Engineer: A phenylalanine on one of the target's helices lies in the middle of the site, near a strand edge. The target is a DUF3806 domain-containing protein from Pseudomonadota, and the binder is a 68-residue miniprotein.

Target sequence: MTQSIETLNEEDIQRIEAHREWVVGHFEDAKGYEPLSAKLRVIQAVLDNGWAEKTETWKLQSLGIALGDALVQEMPQLSWVAVEDEFGRDPALRWLETTVLIFPLTAISKRVEDDVAVDAFEMFGGFLKTINDVIQSADP

Starting binder: MPPPDLSDEELRAYLADMIRRADAGELSPSARRAVRDARDDVVDEGDTSPKQQAARARRRRLRRRRRR

Backbone model:
Amino acid sequence: MTQSIETLNEEDIQRIEAHREWVVGHFEDAKGYEPLSAKLRVIQAVLDNGWAEKTETWKLQSLGIALGDALVQEMPQLSWVAVEDEFGRDPALRWLETTVLIFPLTAISKRVEDDVAVDAFEMFGGFLKTINDVIQSADP
Amino acid sequence: MPPPDLSDEELRAYLADMIRRADAGELSPSARRAVRDARDDVVDEGDTSPKQQAARARRRRLRRRRRR
């Protein structure tokens, strides 16, 4: 099966922006989203307050986009890309120009849909640890 | 509904400590699960071993969760 890694097209950008806008809308001022801690805090607040219910996949995926934004902010070598395969086309993060990919879009939704408790801070730390392990193991 | 006053510096200190504890095998059960579960979302698509190819195909299917 062939997978492609592509730069974002206009539809990809609009999709990511729509998700981000939904999350940013939880702040009085869009600047409130900018701190790293604020991104993780709003993810946790949305889940804790039930503002994205288990069946509201699009809202849960908006939290995944916020998680991805936090990852890019903390690890600037990551960039948003589009990944297309036999199952569809989704935004993802790519480490530099390598084959290492991170898929934050469904990370939160799949856990919530499986009734797995989410601690956004531990989850983010888990992503950082795992990314570091993978890039240290990856061939140049 | 502003978030609490955790600074980015304090958060980064927490994250650095969590990674150090992970390397030392000192994570709580929940934090250890968080690290393990992230492996389903972080992949090297260049790894051509048959075992890894099968695992990546499985993870691709799981990432395309049910449609609404």

How does the binder sit around that residue?

Analyst: That is the target's Phe127, which the binder's second helix and short strand lie against. The first helix runs across the target's Leu36, Phe121 and Leu128, and the arginine-rich third helix reaches Phe87. All structures and outcomes here are computed, not measured, so any effect on binding may be mistaken.

Engineer: What does L6Q do, in the loop before the binder's first helix?

Analyst: It is predicted to be harmless, with no gain, so the starting design remains the current lead. Leu6 hydrogen-bonds through its backbone to the target's Ser37, whereas glutamine only grazes the target's Arg41. Neither the leucine nor that bond appears essential.

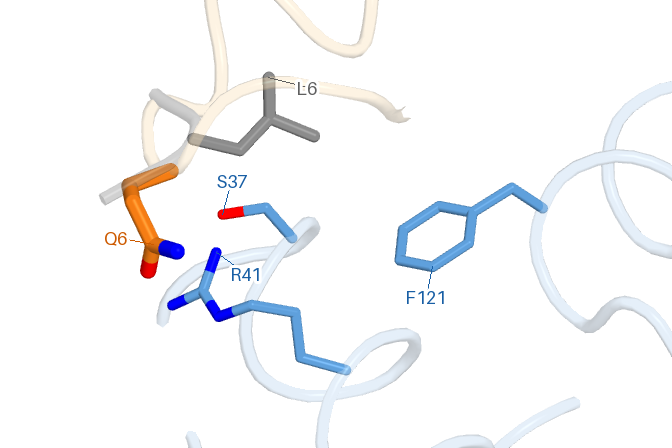
L6Q near the target's Ser37, Arg41 and Phe121, with the old side chain gray, the new one orange and target residues blue. Here and below, any dashes link polar atoms that lie close in one sampled model; the discussion ignores those that don't recur across predictions.

Engineer: And R12K, in the first helix?

Analyst: It is level by the score and is not kept. Lysine preserves the salt bridge to the target's Glu74 while giving up arginine's contact with the target's Leu36. Either positive side chain seems adequate here.

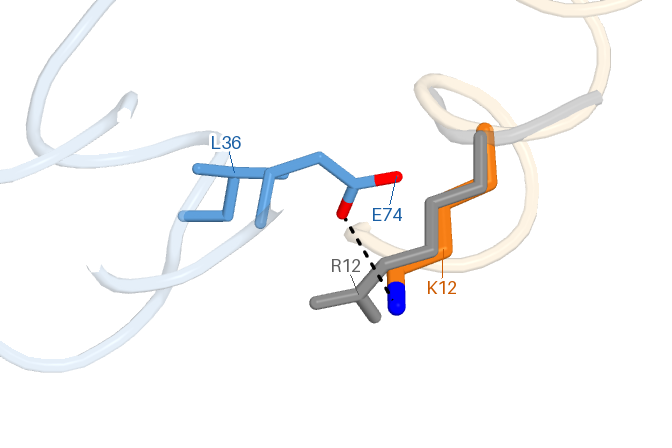
R12K beside the target's Leu36 and Glu74.

Engineer: How does D44H fare on the binder's strand?

Analyst: It performs about the same in silico, so Asp44 stays. Histidine retains the hydrogen bond to the target's Thr99 but not the contact with Val100. The binder's Gly46 loses its own bond to Thr99, while its Arg58 gains a salt bridge to the target's Asp114. These shifts may cancel.

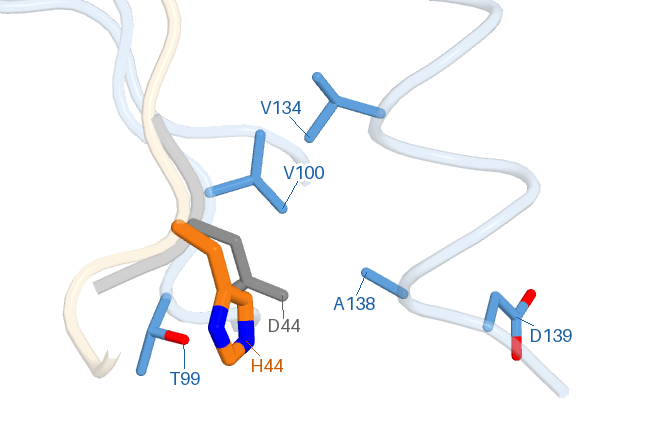
D44H with the target's Thr99, Val100 and Val134.

Engineer: What about R63L, in the third helix?

Analyst: This change is predicted to be harmless, but it earns no place in the current lead. Arg63 rests against the target's Phe103, and leucine instead meets Asp90, Leu105 and Thr106. Trading a charged side chain for a hydrophobic one changes its partners without an evident benefit.

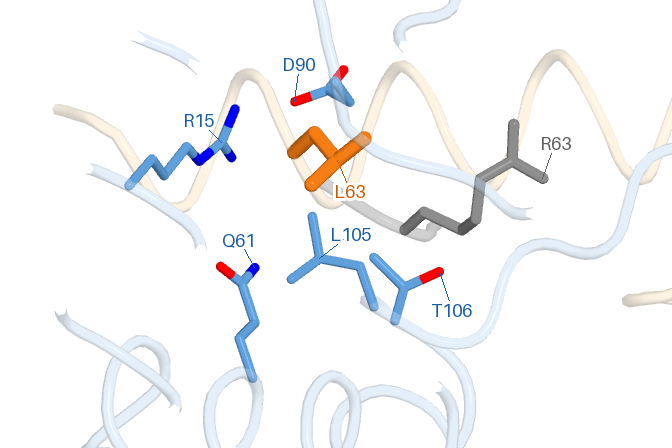
R63L near the target's Asp90, Leu105 and Thr106, with the old binder laid onto the new pose.

Engineer: L15F/D41F puts phenylalanine into both the first and second helices. How does that compare?

Analyst: The pair outperforms the starting design in silico and becomes the current lead. Leu15 touches the target's Phe124 and Leu128, and Phe15 extends that reach to Leu40, Phe121 and Gly125, although the binder's Leu11 and Tyr14 lose contacts there.

Asp41 forms salt bridges with the target's Lys110 and Arg111. Phe41 gives those up, keeps the backbone hydrogen bond to Phe103, and nestles among the target's Phe103, Thr106, Ala107, Lys110 and Phe127. Covering nonpolar surface may be worth more than the charge pairs, but this round cannot divide the credit between the changes.

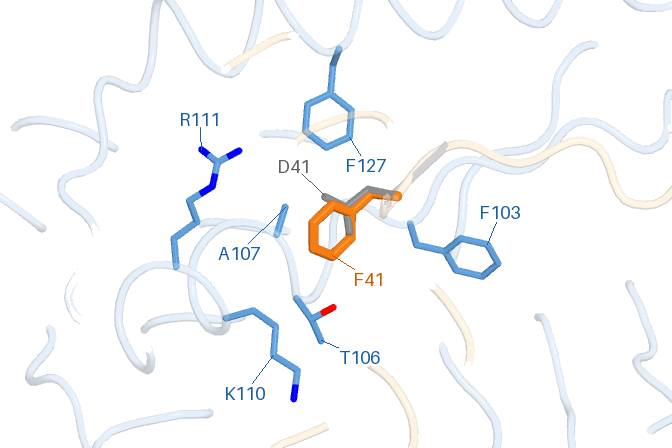
D41F among the target's Phe103, Thr106, Ala107, Lys110, Arg111 and Phe127.

Engineer: What comes of R39S, in the second helix?

Analyst: It is inferior by the score and is dropped. Both side chains only brush the target's Thr130, so local contacts don't explain the result. Serine favors helices less than arginine does, which could matter, and distant contacts also slip, including the binder's Leu6 backbone bond to the target's Arg41.

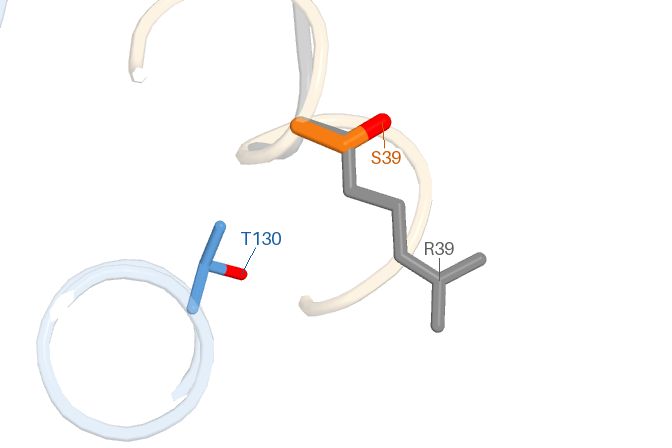
R39S beside the target's Thr130.

Engineer: And R59P, in the third helix?

Analyst: In silico it roughly ties with the current lead, which stands. Arg59 touches the target's Phe103, while proline has no lasting partner, and the binder shifts position. The binder's Val43 gains contacts with the target's Leu101 and Phe103 as Glu45 and Gly46 lose backbone bonds to the target's Thr99. Proline usually disrupts helices, so the tie may conceal offsetting effects.

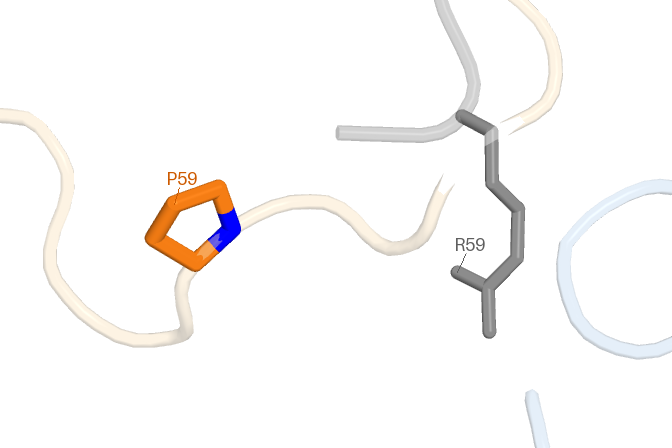
R59P with the old binder laid onto the new pose and no target residue close enough to draw.

Engineer: How does D8W do, early in the first helix?

Analyst: It is predicted to be harmful, and Asp8 is retained. Aspartate lies against the target's Pro35 and Leu36 and hydrogen-bonds to the backbone of Leu36 and Ser37, as well as to the Ser37 side chain. Tryptophan keeps only contact with Leu36. A small carboxylate suits the exposed backbone amides at the start of a target helix, and a large ring probably cannot replace it.

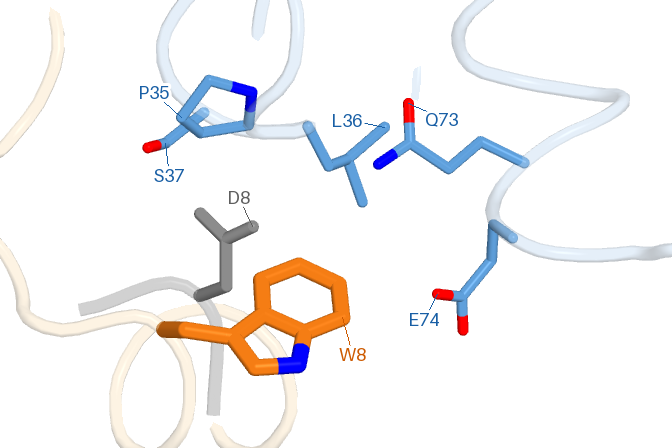
D8W near the target's Pro35, Leu36 and Ser37.

Engineer: What does S30T give, in the second helix?

Analyst: The score finds it neither superior nor inferior, so serine stays. Ser30 hydrogen-bonds to the target's Glu122, whereas threonine makes no consistent contact. That bond appears to contribute little.

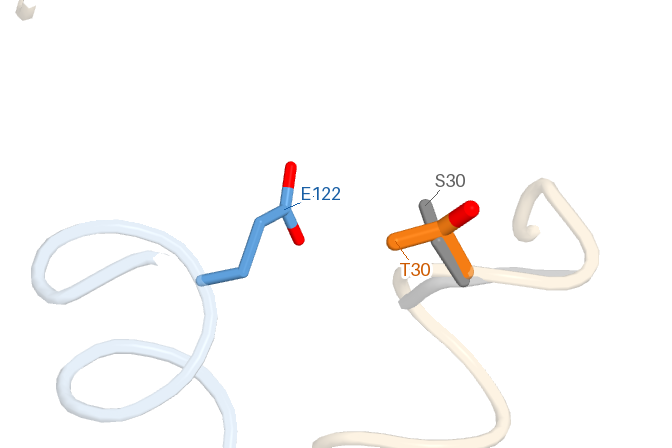
S30T beside the target's Glu122.

Engineer: How about A34T/R67S, in the second helix and near the end of the third?

Analyst: Together they underperform in silico, and neither is kept. Ala34 touches the target's Glu122, and threonine adds a hydrogen bond to it and a contact with Met123. However, the neighboring binder residue Val35 loses its hold on the target's Lys129 and Thr130. Ser67 also loses the contacts arginine makes with the target's Thr55 and Glu113. Either change could be responsible.

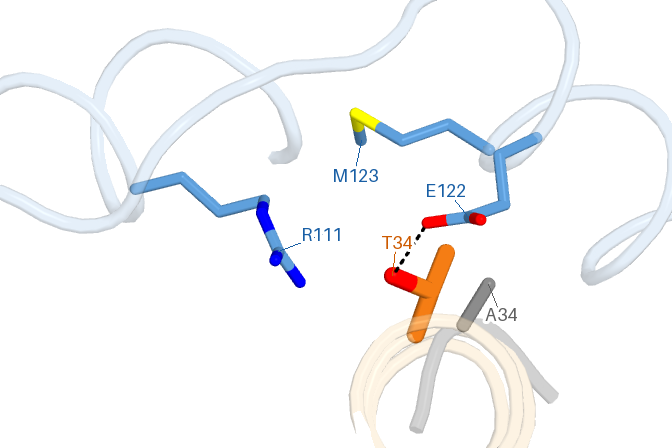
A34T with the target's Arg111, Glu122 and Met123.

Engineer: And A38L, a turn further along the second helix?

Analyst: It is predicted to be very harmful, so the current lead keeps alanine. Ala38 sits against the target's Gly126 and Phe127. Leucine touches both and adds Met123, but the binder's Ser30 and Ala34 lose the target's Glu122, and Val35 loses the target's Lys129. Helices can approach closely at a glycine, and the larger side chain probably wedges these two apart.

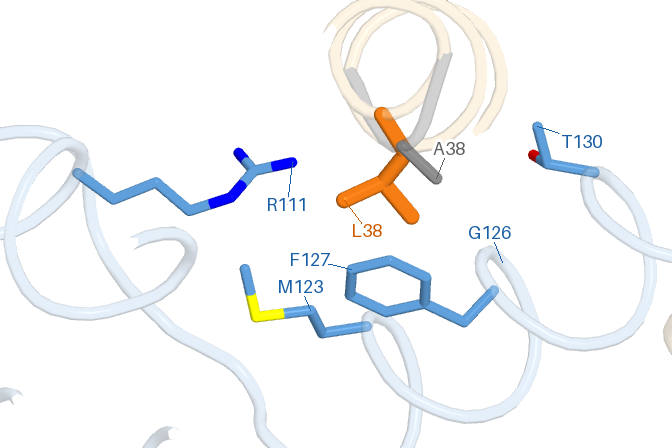
A38L against the target's Met123, Gly126 and Phe127.

Engineer: What happens with R59H, back in the third helix?

Analyst: It is superior by the score and joins the current lead. Histidine touches the target's Phe103 just as arginine does, and the only other difference is that the binder's Arg63 loses a contact with the target's Asp85. A compact ring may suit Phe103, but the contacts do not account for the gain.

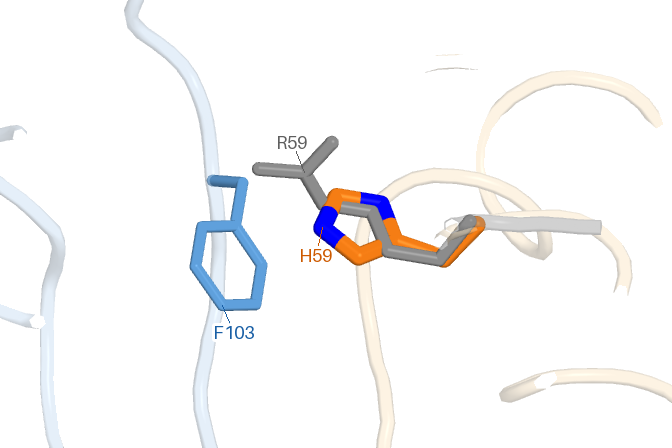
R59H beside the target's Phe103.

Engineer: And R63K in that same helix?

Analyst: It is predicted to be harmless, without improving anything, and is set aside. In the current lead, Arg63 forms salt bridges with the target's Asp85 and Asp90, touches Phe87 and bonds to the Gly88 backbone. Lysine keeps only Asp85 and Phe87. Given the earlier leucine result, this position seems tolerant.

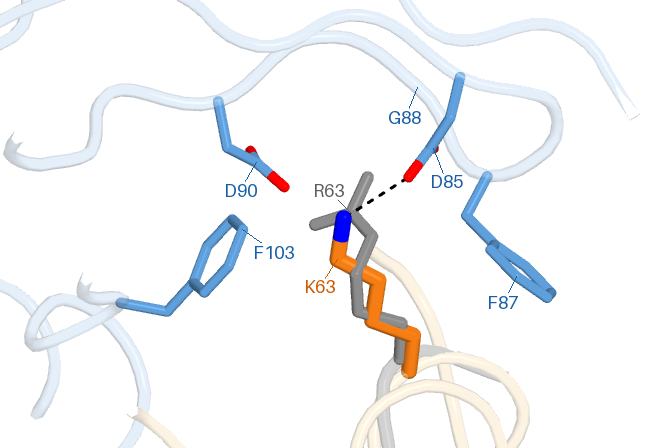
R63K near the target's Asp85, Phe87, Gly88 and Asp90.

Engineer: How does S30T fare with His59 in place?

Analyst: It again comes out even in silico and is not adopted. This time threonine keeps serine's hydrogen bond to the target's Glu122. A tie both with and without the bond reinforces the inference that little depends on it.

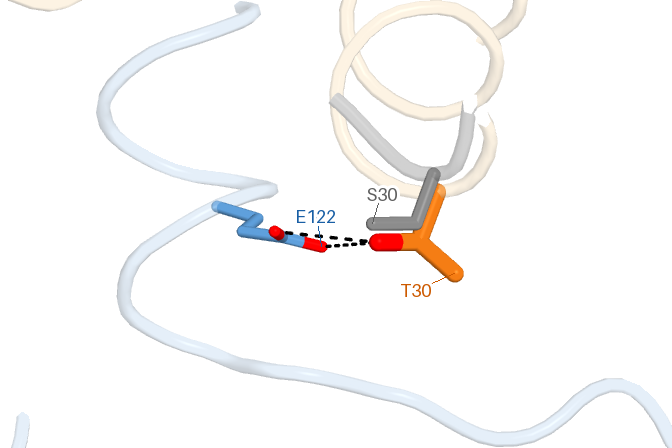
S30T next to the target's Glu122.

Engineer: What about F15L, restoring the original residue in the first helix?

Analyst: The reversal is about equal by the score, and Phe15 stays. Leucine retreats to the target's Phe124 and Leu128, while the binder's Leu11 regains the target's Leu40 and Leu6 regains its bond to the target's Ser37. Either hydrophobic residue seems to serve. This points to D41F as the likelier source of the pair's gain, though the comparison now includes His59.

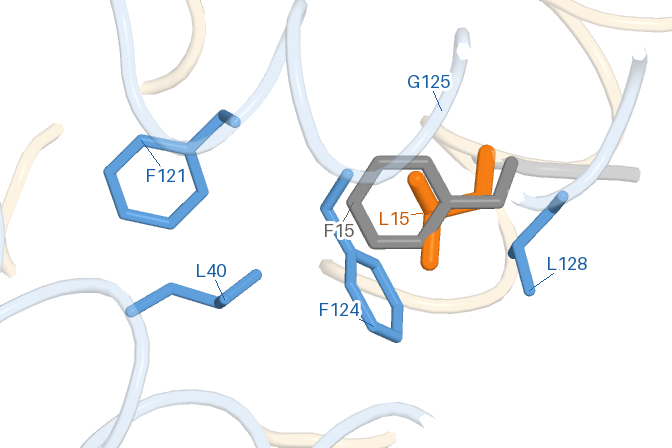
F15L among the target's Leu40, Phe121, Phe124, Gly125 and Leu128.

Engineer: What does P4S do in the binder's opening loop?

Analyst: It is predicted to be helpful and is carried into the current lead. Serine keeps proline's backbone hydrogen bond to the target's Arg41 and adds contact with the target's Phe121, which the binder's Pro2 lets go. A more flexible backbone may let the loop settle better, though this small exchange is thin evidence.

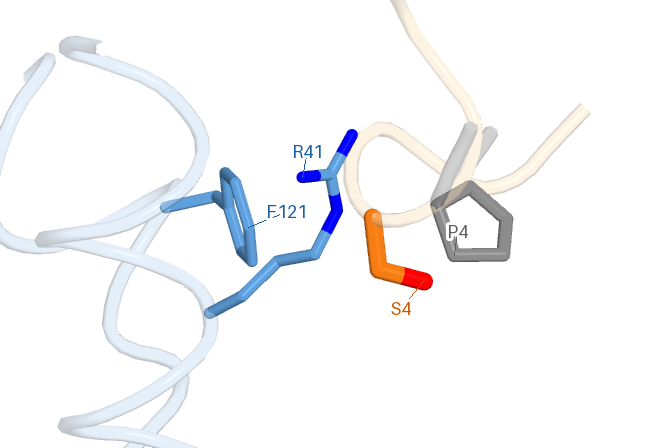
P4S with the target's Arg41 and Phe121.

Engineer: And A22Y/H59R, in the first and third helices?

Analyst: This combination underperforms the current lead in silico and is discarded. Tyrosine touches the target's Lys129, as alanine does, and finds no new partner. Arg59 fails to hold histidine's contact with the target's Phe103, and the binder's Arg63 loses the target's Phe87 and Gly88. Undoing R59H plausibly contributes, but the tyrosine's effect is not isolated.

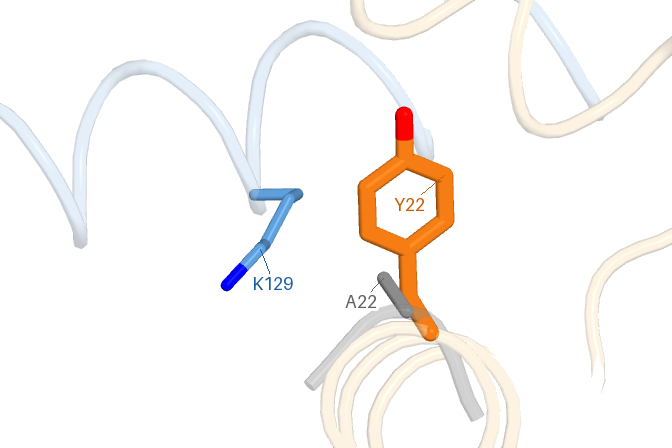
A22Y beside the target's Lys129.

Engineer: Which design is best overall?

Analyst: The one carrying P4S/L15F/D41F/R59H. It is far superior to the start by the score, and its interface is modelled with confidence.

Final binder: MPPSDLSDEELRAYFADMIRRADAGELSPSARRAVRDARDFVVDEGDTSPKQQAARARHRRLRRRRRR

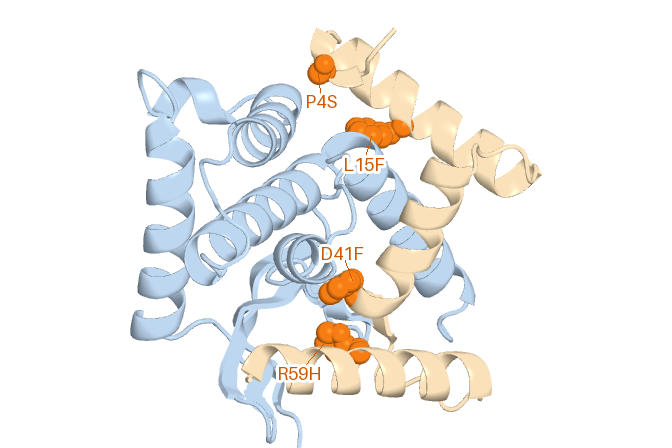
The whole final complex, with the target pale blue, the binder pale orange and side chains that differ from the start as orange spheres.

Engineer: So what does this target want from a binder?

Analyst: The predictions favor nonpolar coverage around the target's Phe127, with an aromatic ring at binder position 41 and a small residue at 38. Binder position 15 takes leucine or phenylalanine against the target's Phe124 and Leu128. Asp8 supplies a compact hydrogen-bond acceptor for the target's Leu36 and Ser37, and either arginine or lysine at 12 pairs with the target's Glu74. The binder's Val42 and Val43 provide hydrophobic contact and strand pairing, though neither is varied here.

The predictions also favor serine at binder position 4, histidine at 59 and arginine at 39, for less certain reasons, while 6, 30, 44 and 63 tolerate the alternatives tried. They argue against replacing Asp8 with a bulky ring and, most strongly, against enlarging Ala38, where the binder's helix lies close to the target's Gly126.